User: The target is an anti-sigma factor antagonist from Chloroflexota.

Target sequence: MELQTKQLNPQAVLIRINGRFDAAVVEQVKRVWIEDETIHFVVADLSETTFIDSIGLATLVSGLKSTRQRGGELILLKPTEPVKVILELTRMNMVFKMAATLDEVEALTKAS

Starting minibinder sequence: SSYKEKAKELQEEVRRLGKEYGIPESVTSSLLNAIEEVAKELDDGNIDTDDAAIKAARLAEEILSGYVDENGIRALLEILHALFIFFLYLN

Computed backbone of the complex, before any changes:
């Protein structure tokens, strides 16, 4: 289980969660937007995420709320099939913005 | 407006879901109390909305952890959806 971050632009950070997205990584993920109010966009790169539980989902909801309050968005990049199933079962697939490519997220995270 | 007052709609939905899926009334009451606890902590300024959603999800899983049959699992999924929507739009 690993977390990696990359600044995409002054207001946008990509977070890649390798493996399980559960309580073990929540604080590291939350810190991205809680400790830096200049972050208006969060890209959750789920391309190597093998599992997400309710705690991981709640963390994404928290990030979506915070980014929207700042005029931005939280975007899910390349969720794996197990993650898509969990999003569908909780009906959160209809709530989150999803992207299939990094080019899409770069377009979606530009400041207007 | 207090978070305790705003949480009443969520508590009504959880009560409805408990009845729908046949969850024992003692378990449903525990879920309602957990929601009230989180709302009180928000009203008191002891947690923010980021932490509130996470805490509510954890409490819901703990309270329903013994109900692993199909109805219990469906109830948990529906309750999580209700929690997530409530906290997402909470001001």
């Amino acid at each position: 289980m690993e977390l990696q971050t990359k600044q995409l632009n002054p207001q946008a950070v990509l977070i890649r969660i390798n493996g399980r997205f559960d309580a073990a990584v929540v604080e590291q993920v939350k810190r991205v937007w809680i400790e830096d109010e200049t972050i208006h966009f969060v890209v959750a790169d789920l391309s190597e995420t093998t599992f997400i539980d309710s705690i991981g989902l709640a963390t994404l909801v928290s990030g979506l709320k915070s980014t929207r309050q700042r005029g931005g968005e939280l975007i899910l990049l390349k969720p794996t099939e197990p993650v898509k199933v969990i999003l569908e079962l909780t009906r959160m697939n209809m709530v989150f913005k999803m992207a299939a490519t990094l080019d899409e997220v770069e377009a979606l995270t530009k400041a207007s | 407006s207090s978070y305790k007052e705003k949480a009443k709609e969520l508590q009504e939905e959880v009560r409805r879901l408990g009845k729908e899926y046949g969850i024992p009334e003692s378990v449903t009451s525990s879920l309602l109390n957990a929601i009230e606890e989180v709302a009180k902590e928000l009203d008191d300024g002891n947690i923010d909305t980021d932490d509130a959603a996470i805490k509510a999800a954890r409490l819901a899983e703990e309270i329903l952890s013994g109900y692993v049959d199909e109805n219990g699992i469906r109830a948990l999924l529906e309750i999580l959806h209700a929690l997530f929507i409530f906290f997402l739009y909470l001001n």

Expert: The structures and changes in binding described here are all predictions, not measurements.

User: Is a gain, a loss or no change predicted from the binder mutations Asp50→Met and Glu78→Asp?

Expert: A large predicted loss, so the starting design remains the baseline. In binder helix 3, Asp50 hydrogen-bonds to target Ser62 and Ser66. Methionine gives up those bonds and rests against target Ala58. The pose shifts, and binder Asp51 loses its salt bridge to target Lys30. In helix 4, Asp78 preserves the bridge to target Arg91, making position 50 the likelier cause.

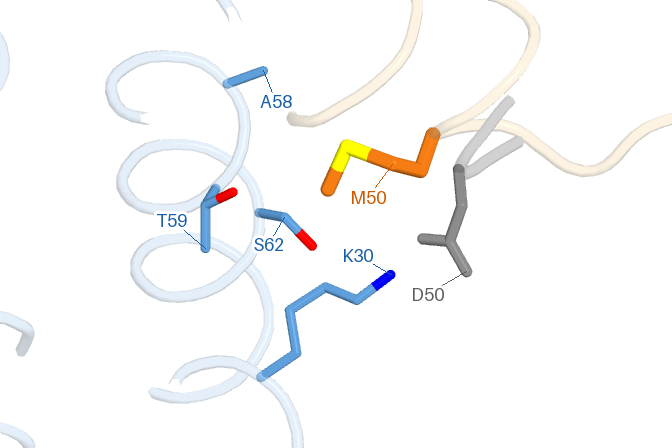
Asp50→Met near target Ala58 and Ser62, with the old binder laid onto the new pose, the old side chain gray, the new one orange and target residues blue. Dashes in these pictures mark polar contacts in a single prediction; a bond that most other predictions lack is treated as absent in the text.

User: Tell me whether Asp50→Leu with Phe84→Leu leaves predicted binding better or worse than the baseline.

Expert: Far worse. Leu50 trades the serine hydrogen bonds for packing against target Lys30 and Ala58, and binder Asp51 again loses its salt bridge. In helix 4, Phe84 covers a hydrophobic patch of target Leu57, Ala58, Val61 and Met92, whereas the smaller leucine misses Val61. Either mutation could contribute.

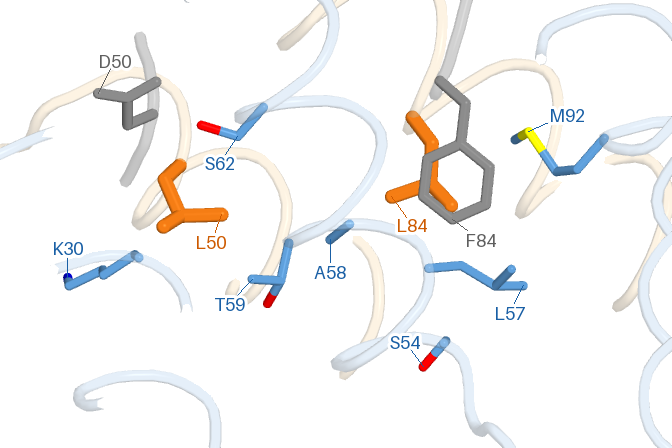
Phe84→Leu and Asp50→Leu, with target Lys30, Leu57, Ala58, Ser62 and Met92.

User: Classify the effect of Ile79→Ser and Phe84→Leu on modelled affinity: enhancing, neutral or detrimental?

Expert: Strongly detrimental, with no reliable placement of the binder. Ile79 has no consistent target contact, so a polar serine there may disturb the packing of helix 4 within the binder. The mutant also lacks the ring that covers the target's hydrophobic patch.

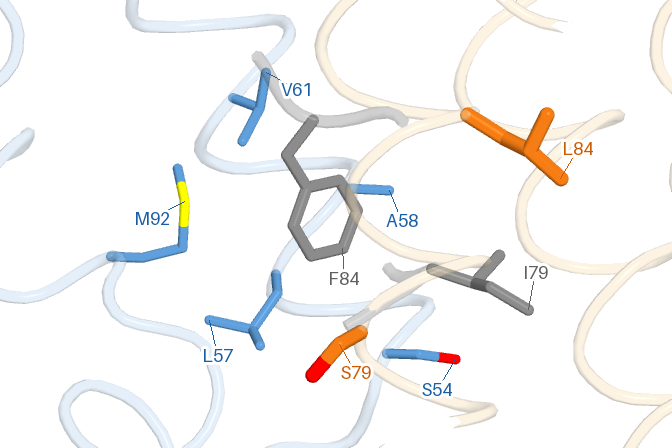
Phe84→Leu and Ile79→Ser laid onto the baseline pose, with target Leu57, Val61 and Met92.

User: What do Leu88→Ser and Leu90→Tyr do to the computed strength of the complex?

Expert: They weaken it greatly and leave the binding arrangement uncertain. In the baseline, Leu88 of helix 4 lies against target Val61, Leu64 and Lys65, and the backbones of Leu88 and loop residue Leu90 hydrogen-bond to that lysine. Serine is probably too small and polar to replace this packing, though the tyrosine may also matter.

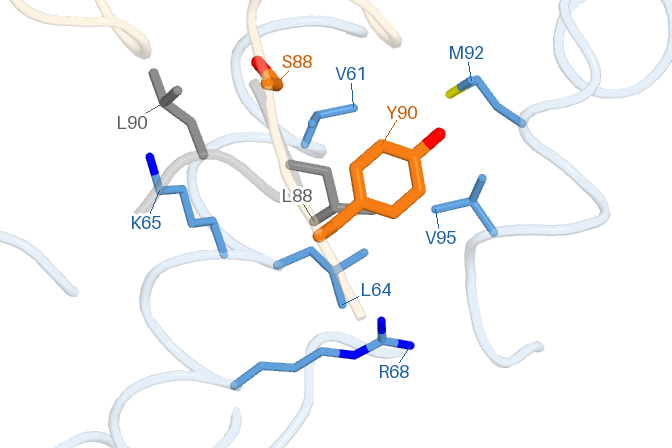
Leu88→Ser and Leu90→Tyr beside target Val61, Leu64 and Lys65.

User: Is Arg58→Lys with Ile85→Met an upgrade?

Expert: Yes, a predicted upgrade, and this mutant becomes the baseline. Lys58 in helix 3 meets target Ile55, as arginine does. In helix 4, Ile85 only grazes target Val95, while the longer, flexible methionine settles against it. That hydrophobic contact is a plausible source of the gain, although the two mutations are not separated.

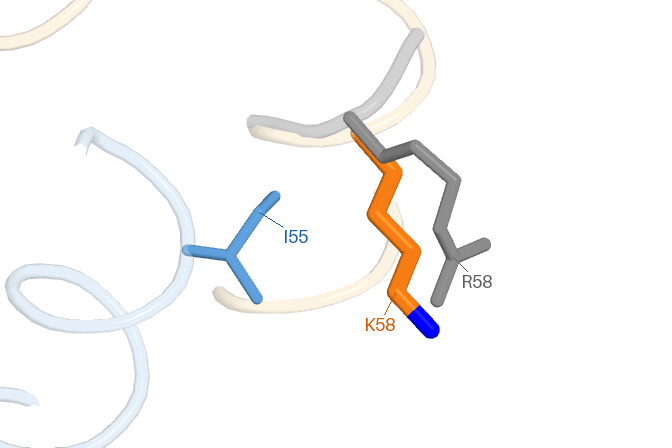
Arg58→Lys next to target Ile55.

User: Gain, loss or no change from Glu61→Ser and Leu80→Ala?

Expert: A large loss in predicted binding, with no dependable pose. Both original residues engage target Ser54: Glu61 through a hydrogen bond from helix 3, and Leu80 through packing from helix 4. Shortening both probably leaves that serine out of reach.

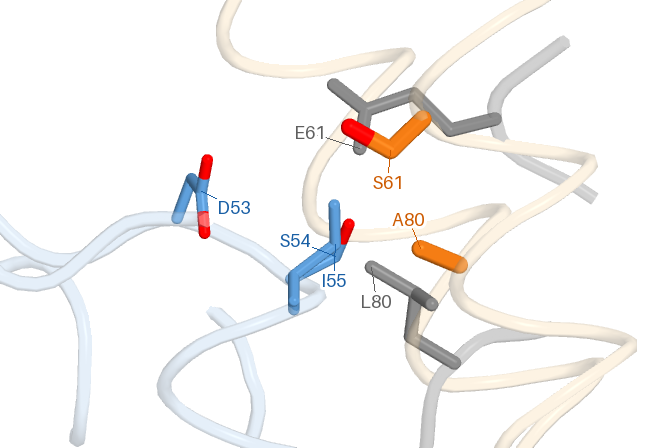
Glu61→Ser and Leu80→Ala, with target Asp53, Ser54 and Ile55.

User: With Ala53→Leu and Glu61→Gln, is binding expected to be better or worse?

Expert: Better, and both join the baseline. In helix 3, Ala53 hardly reaches target Ala58, whereas leucine contacts Ala58, Val61 and Ser62. Gln61 keeps the hydrogen bond to target Ser54 and adds one to its backbone, and binder His81 gains a bond to target Arg91. Glutamine can donate hydrogen bonds as well as accept them, and its neutrality may suit a site next to target Asp53.

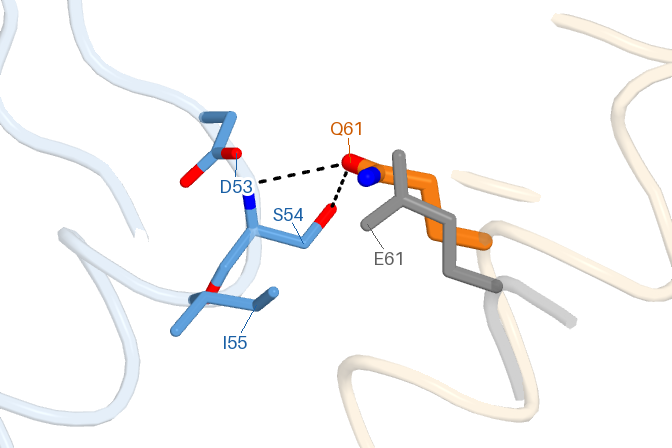
Glu61→Gln beside target Asp53, Ser54 and Ile55.

User: Are Gln61→Asn and Phe84→Val enhancing, neutral or detrimental for predicted affinity?

Expert: Highly detrimental. The shorter Asn61 still hydrogen-bonds to target Ser54 but loses the backbone bond and the packing there. Val84 retains target Val61 and Met92 while letting go of Leu57 and Ala58. Both replacements keep the general chemistry but seem to lack the reach.

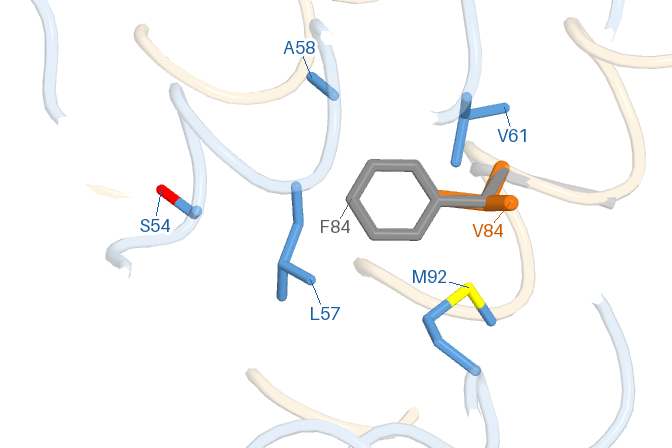
Phe84→Val facing target Leu57, Ala58, Val61 and Met92.

User: How do Leu88→Trp and Leu90→Ser affect the modelled strength of the complex?

Expert: They weaken it sharply. Trp88 keeps target Leu64 and Lys65 and reaches Arg68, but leaves Val61. Ser90 lacks the backbone hydrogen bond that Leu90 makes to target Lys65. The bulky ring may fit poorly, and either mutation could displace the binder's tail.

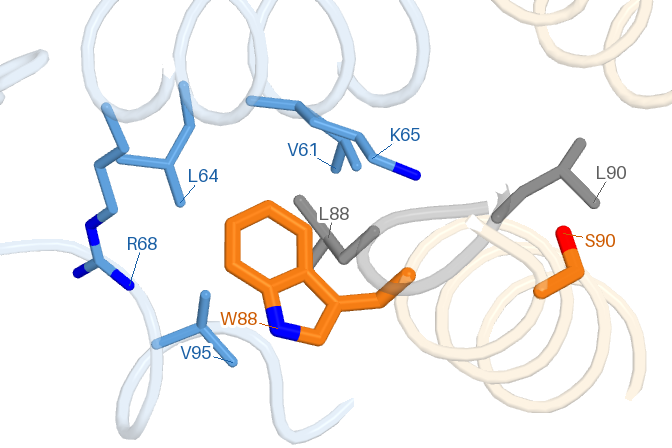
Leu88→Trp and Leu90→Ser near target Val61, Lys65 and Arg68.

User: Would Asp50→Lys with Leu88→Phe be an upgrade?

Expert: No, a predicted downgrade. Phe88 touches the same target residues as leucine. Lys50 replaces aspartate's side-chain bond to target Ser62 with a backbone bond, lies along Lys65 and Ser66, and hydrogen-bonds to Gln69. These new contacts bring no net benefit, perhaps because they put a positive charge beside target Lys65.

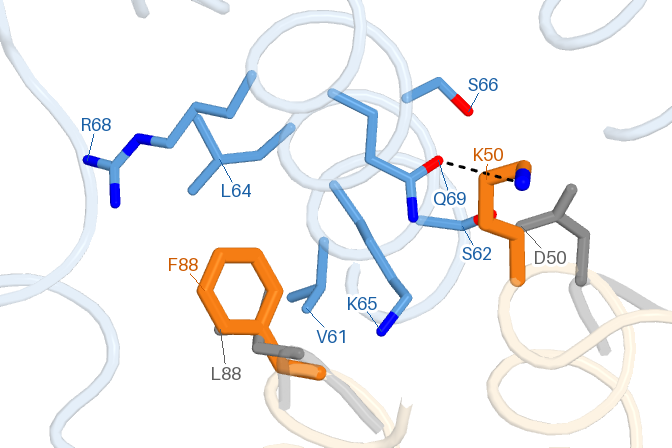
Leu88→Phe and Asp50→Lys, with target Val61, Ser62, Lys65 and Gln69.

User: Gain, loss or no change from Leu53→Ala and Lys58→Ser?

Expert: Essentially no predicted change, so the baseline keeps Leu53 and Lys58. Ala53 gives up most of leucine's packing, while Ser58 still meets target Ile55. Unless serine compensates, the leucine contributes little, which hints that Gln61 matters more in their earlier joint gain.

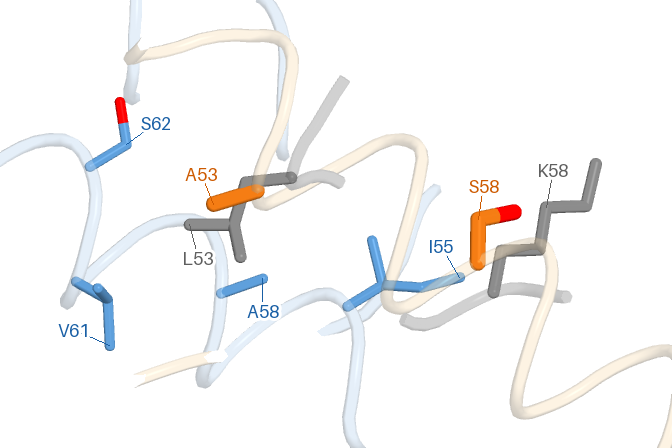
Leu53→Ala and Lys58→Ser near target Ile55, Ala58, Val61 and Ser62.

User: Tell me whether Phe84→Ala and Phe87→Arg make computed binding better or worse.

Expert: Much worse, and no convincing complex emerges. Alanine can cover little of the target patch around Leu57 and Met92. In the baseline, Phe87 of helix 4 rests against target Val61, Ser62 and Lys65, so arginine would bring a like charge toward that lysine. Losing both rings probably strips away much of the hydrophobic interface.

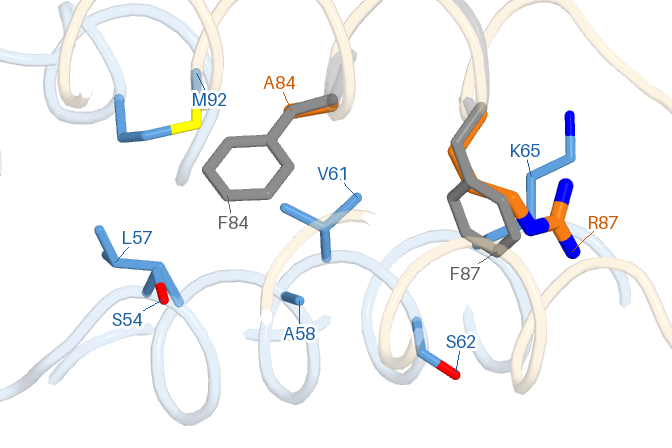
Phe84→Ala and Phe87→Arg, with target Leu57, Val61, Lys65 and Met92.

User: How would you classify Leu53→Ile with His81→Ile: enhancing, neutral or detrimental?

Expert: Detrimental to predicted affinity. Ile53 keeps leucine's partners and adds target Lys65, though binder Asp50 now bonds to target Ser62 through its backbone instead of its side chain. In helix 4, Ile81 touches target Thr90 and Arg91 but cannot make histidine's hydrogen bonds to the Thr90 backbone and Arg91. Extra packing appears not to repay the lost polar contacts.

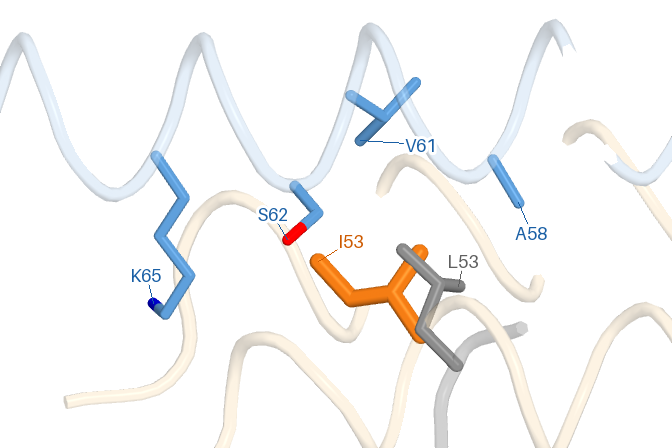
Leu53→Ile beside target Ala58, Val61, Ser62 and Lys65.

User: What are Leu53→Phe and Glu78→Lys expected to do to the strength of the complex?

Expert: Weaken it severely. Lys78 turns a salt bridge with target Arg91 into a close pairing of positive charges, and binder His81 loses its bond to that arginine. Phe53 keeps target Ala58 and Val61 but not Ser62. Charge reversal is the likelier cause, though the ring's bulk cannot be excluded.

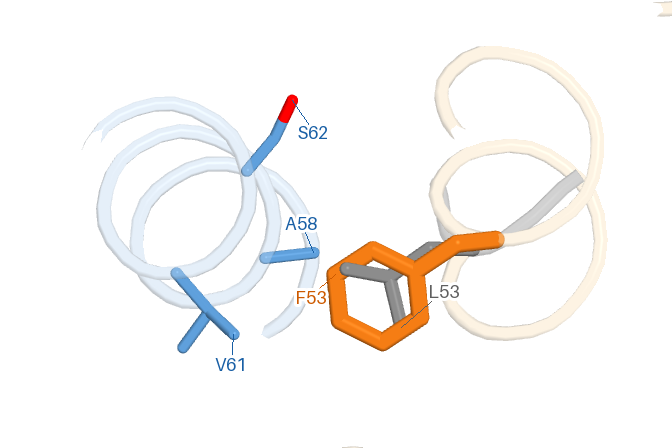
Leu53→Phe near target Ala58, Val61 and Ser62.

User: Is Leu53→Gln with Gln61→Glu an upgrade?

Expert: No, it is modelled as a downgrade. Gln53 still contacts target Ala58 and Val61, and adds hydrogen bonds to the Ala58 backbone and Ser62. Glu61 loses the bond to target Ser54's backbone and restores a negative charge. This fits a preference for glutamine at 61, although burying a polar group at 53 may also carry a cost.

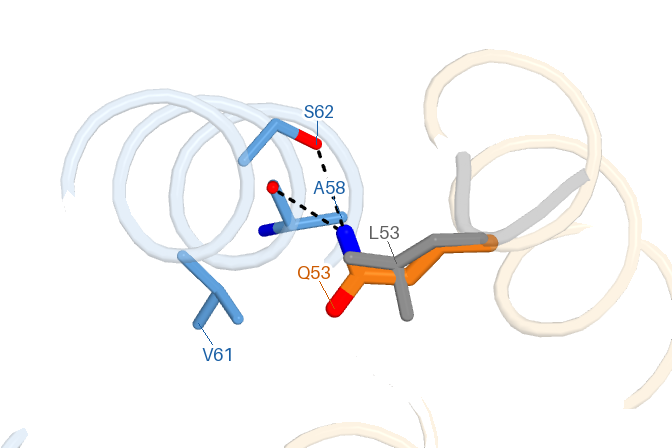
Leu53→Gln with target Ala58, Val61 and Ser62.

User: Gain, loss or no change from Leu77→Glu and Phe84→Ile?

Expert: A predicted loss. Like valine, Ile84 holds target Val61 and Met92 but misses Leu57 and Ala58. Glu77 in helix 4 keeps leucine's contact with target Leu89 and adds Thr90, but sets a charge against a nonpolar side chain. Binder Asp50 also loses its bond to target Ser62. Poorer coverage of the hydrophobic patch probably contributes again.

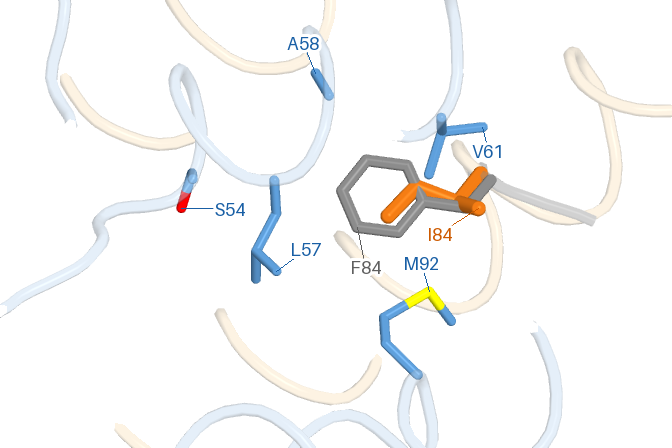
Phe84→Ile facing target Leu57, Ala58, Val61 and Met92.

User: Do Leu76→His and Leu83→Ile leave predicted binding better or worse?

Expert: Better, and this mutant becomes the baseline. Neither of these helix 4 leucines consistently contacts the target. His76 merely brushes target Ser54, Ile83 makes no lasting contact, and binder Gln61 actually loses its packing on Ser54 and its bond to that backbone. The contacts do not explain this gain.

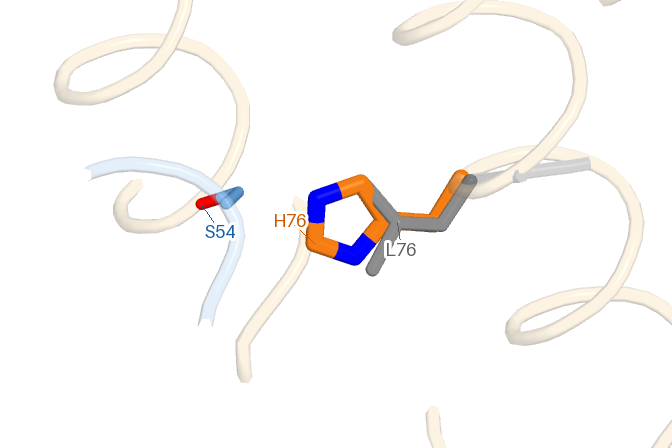
Leu76→His near target Ser54.

User: Which design is best overall, and what does this target want from a binder?

Expert: The best carries Ala53→Leu, Arg58→Lys, Glu61→Gln, Leu76→His, Leu83→Ile and Ile85→Met, and is predicted to bind far better than the start, with a confidently modelled interface.

Its sequence: SSYKEKAKELQEEVRRLGKEYGIPESVTSSLLNAIEEVAKELDDGNIDTDDALIKAAKLAQEILSGYVDENGIRAHLEILHAIFMFFLYLN

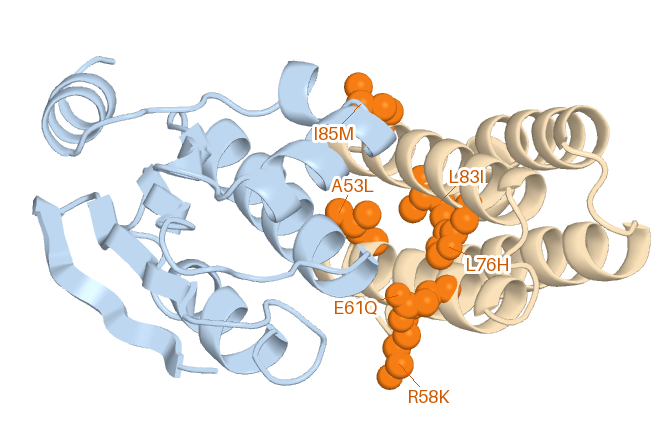
The whole final complex, with the target pale blue, the binder pale orange and side chains that differ from the start as orange spheres.

The predictions favor a hydrophobic face on binder helix 4, though paired mutations make each residue's role an inference. Phe84 spans target Leu57, Ala58, Val61 and Met92, Leu88 fits against Val61, Leu64 and Lys65, and Met85 reaches Val95. Binder Leu77 and Leu80 add packing, while the backbones of Phe87, Leu88 and Leu90 hold target Lys65.

Around that face, they favor matched polar groups: Asp50 for target Ser62 and Ser66, Asp51 for target Lys30, neutral Gln61 for target Ser54, Glu78 for target Arg91, and His81 for target Thr90 and Arg91. Binder positions 53 and 58 tolerate small residues, and His76 with Ile83 is favored for unclear reasons.

They disfavor smaller side chains at binder position 84, serine or tryptophan at 88, nonpolar or positive residues at 50, a positive charge at 78, and the loss of hydrogen bonding at 81.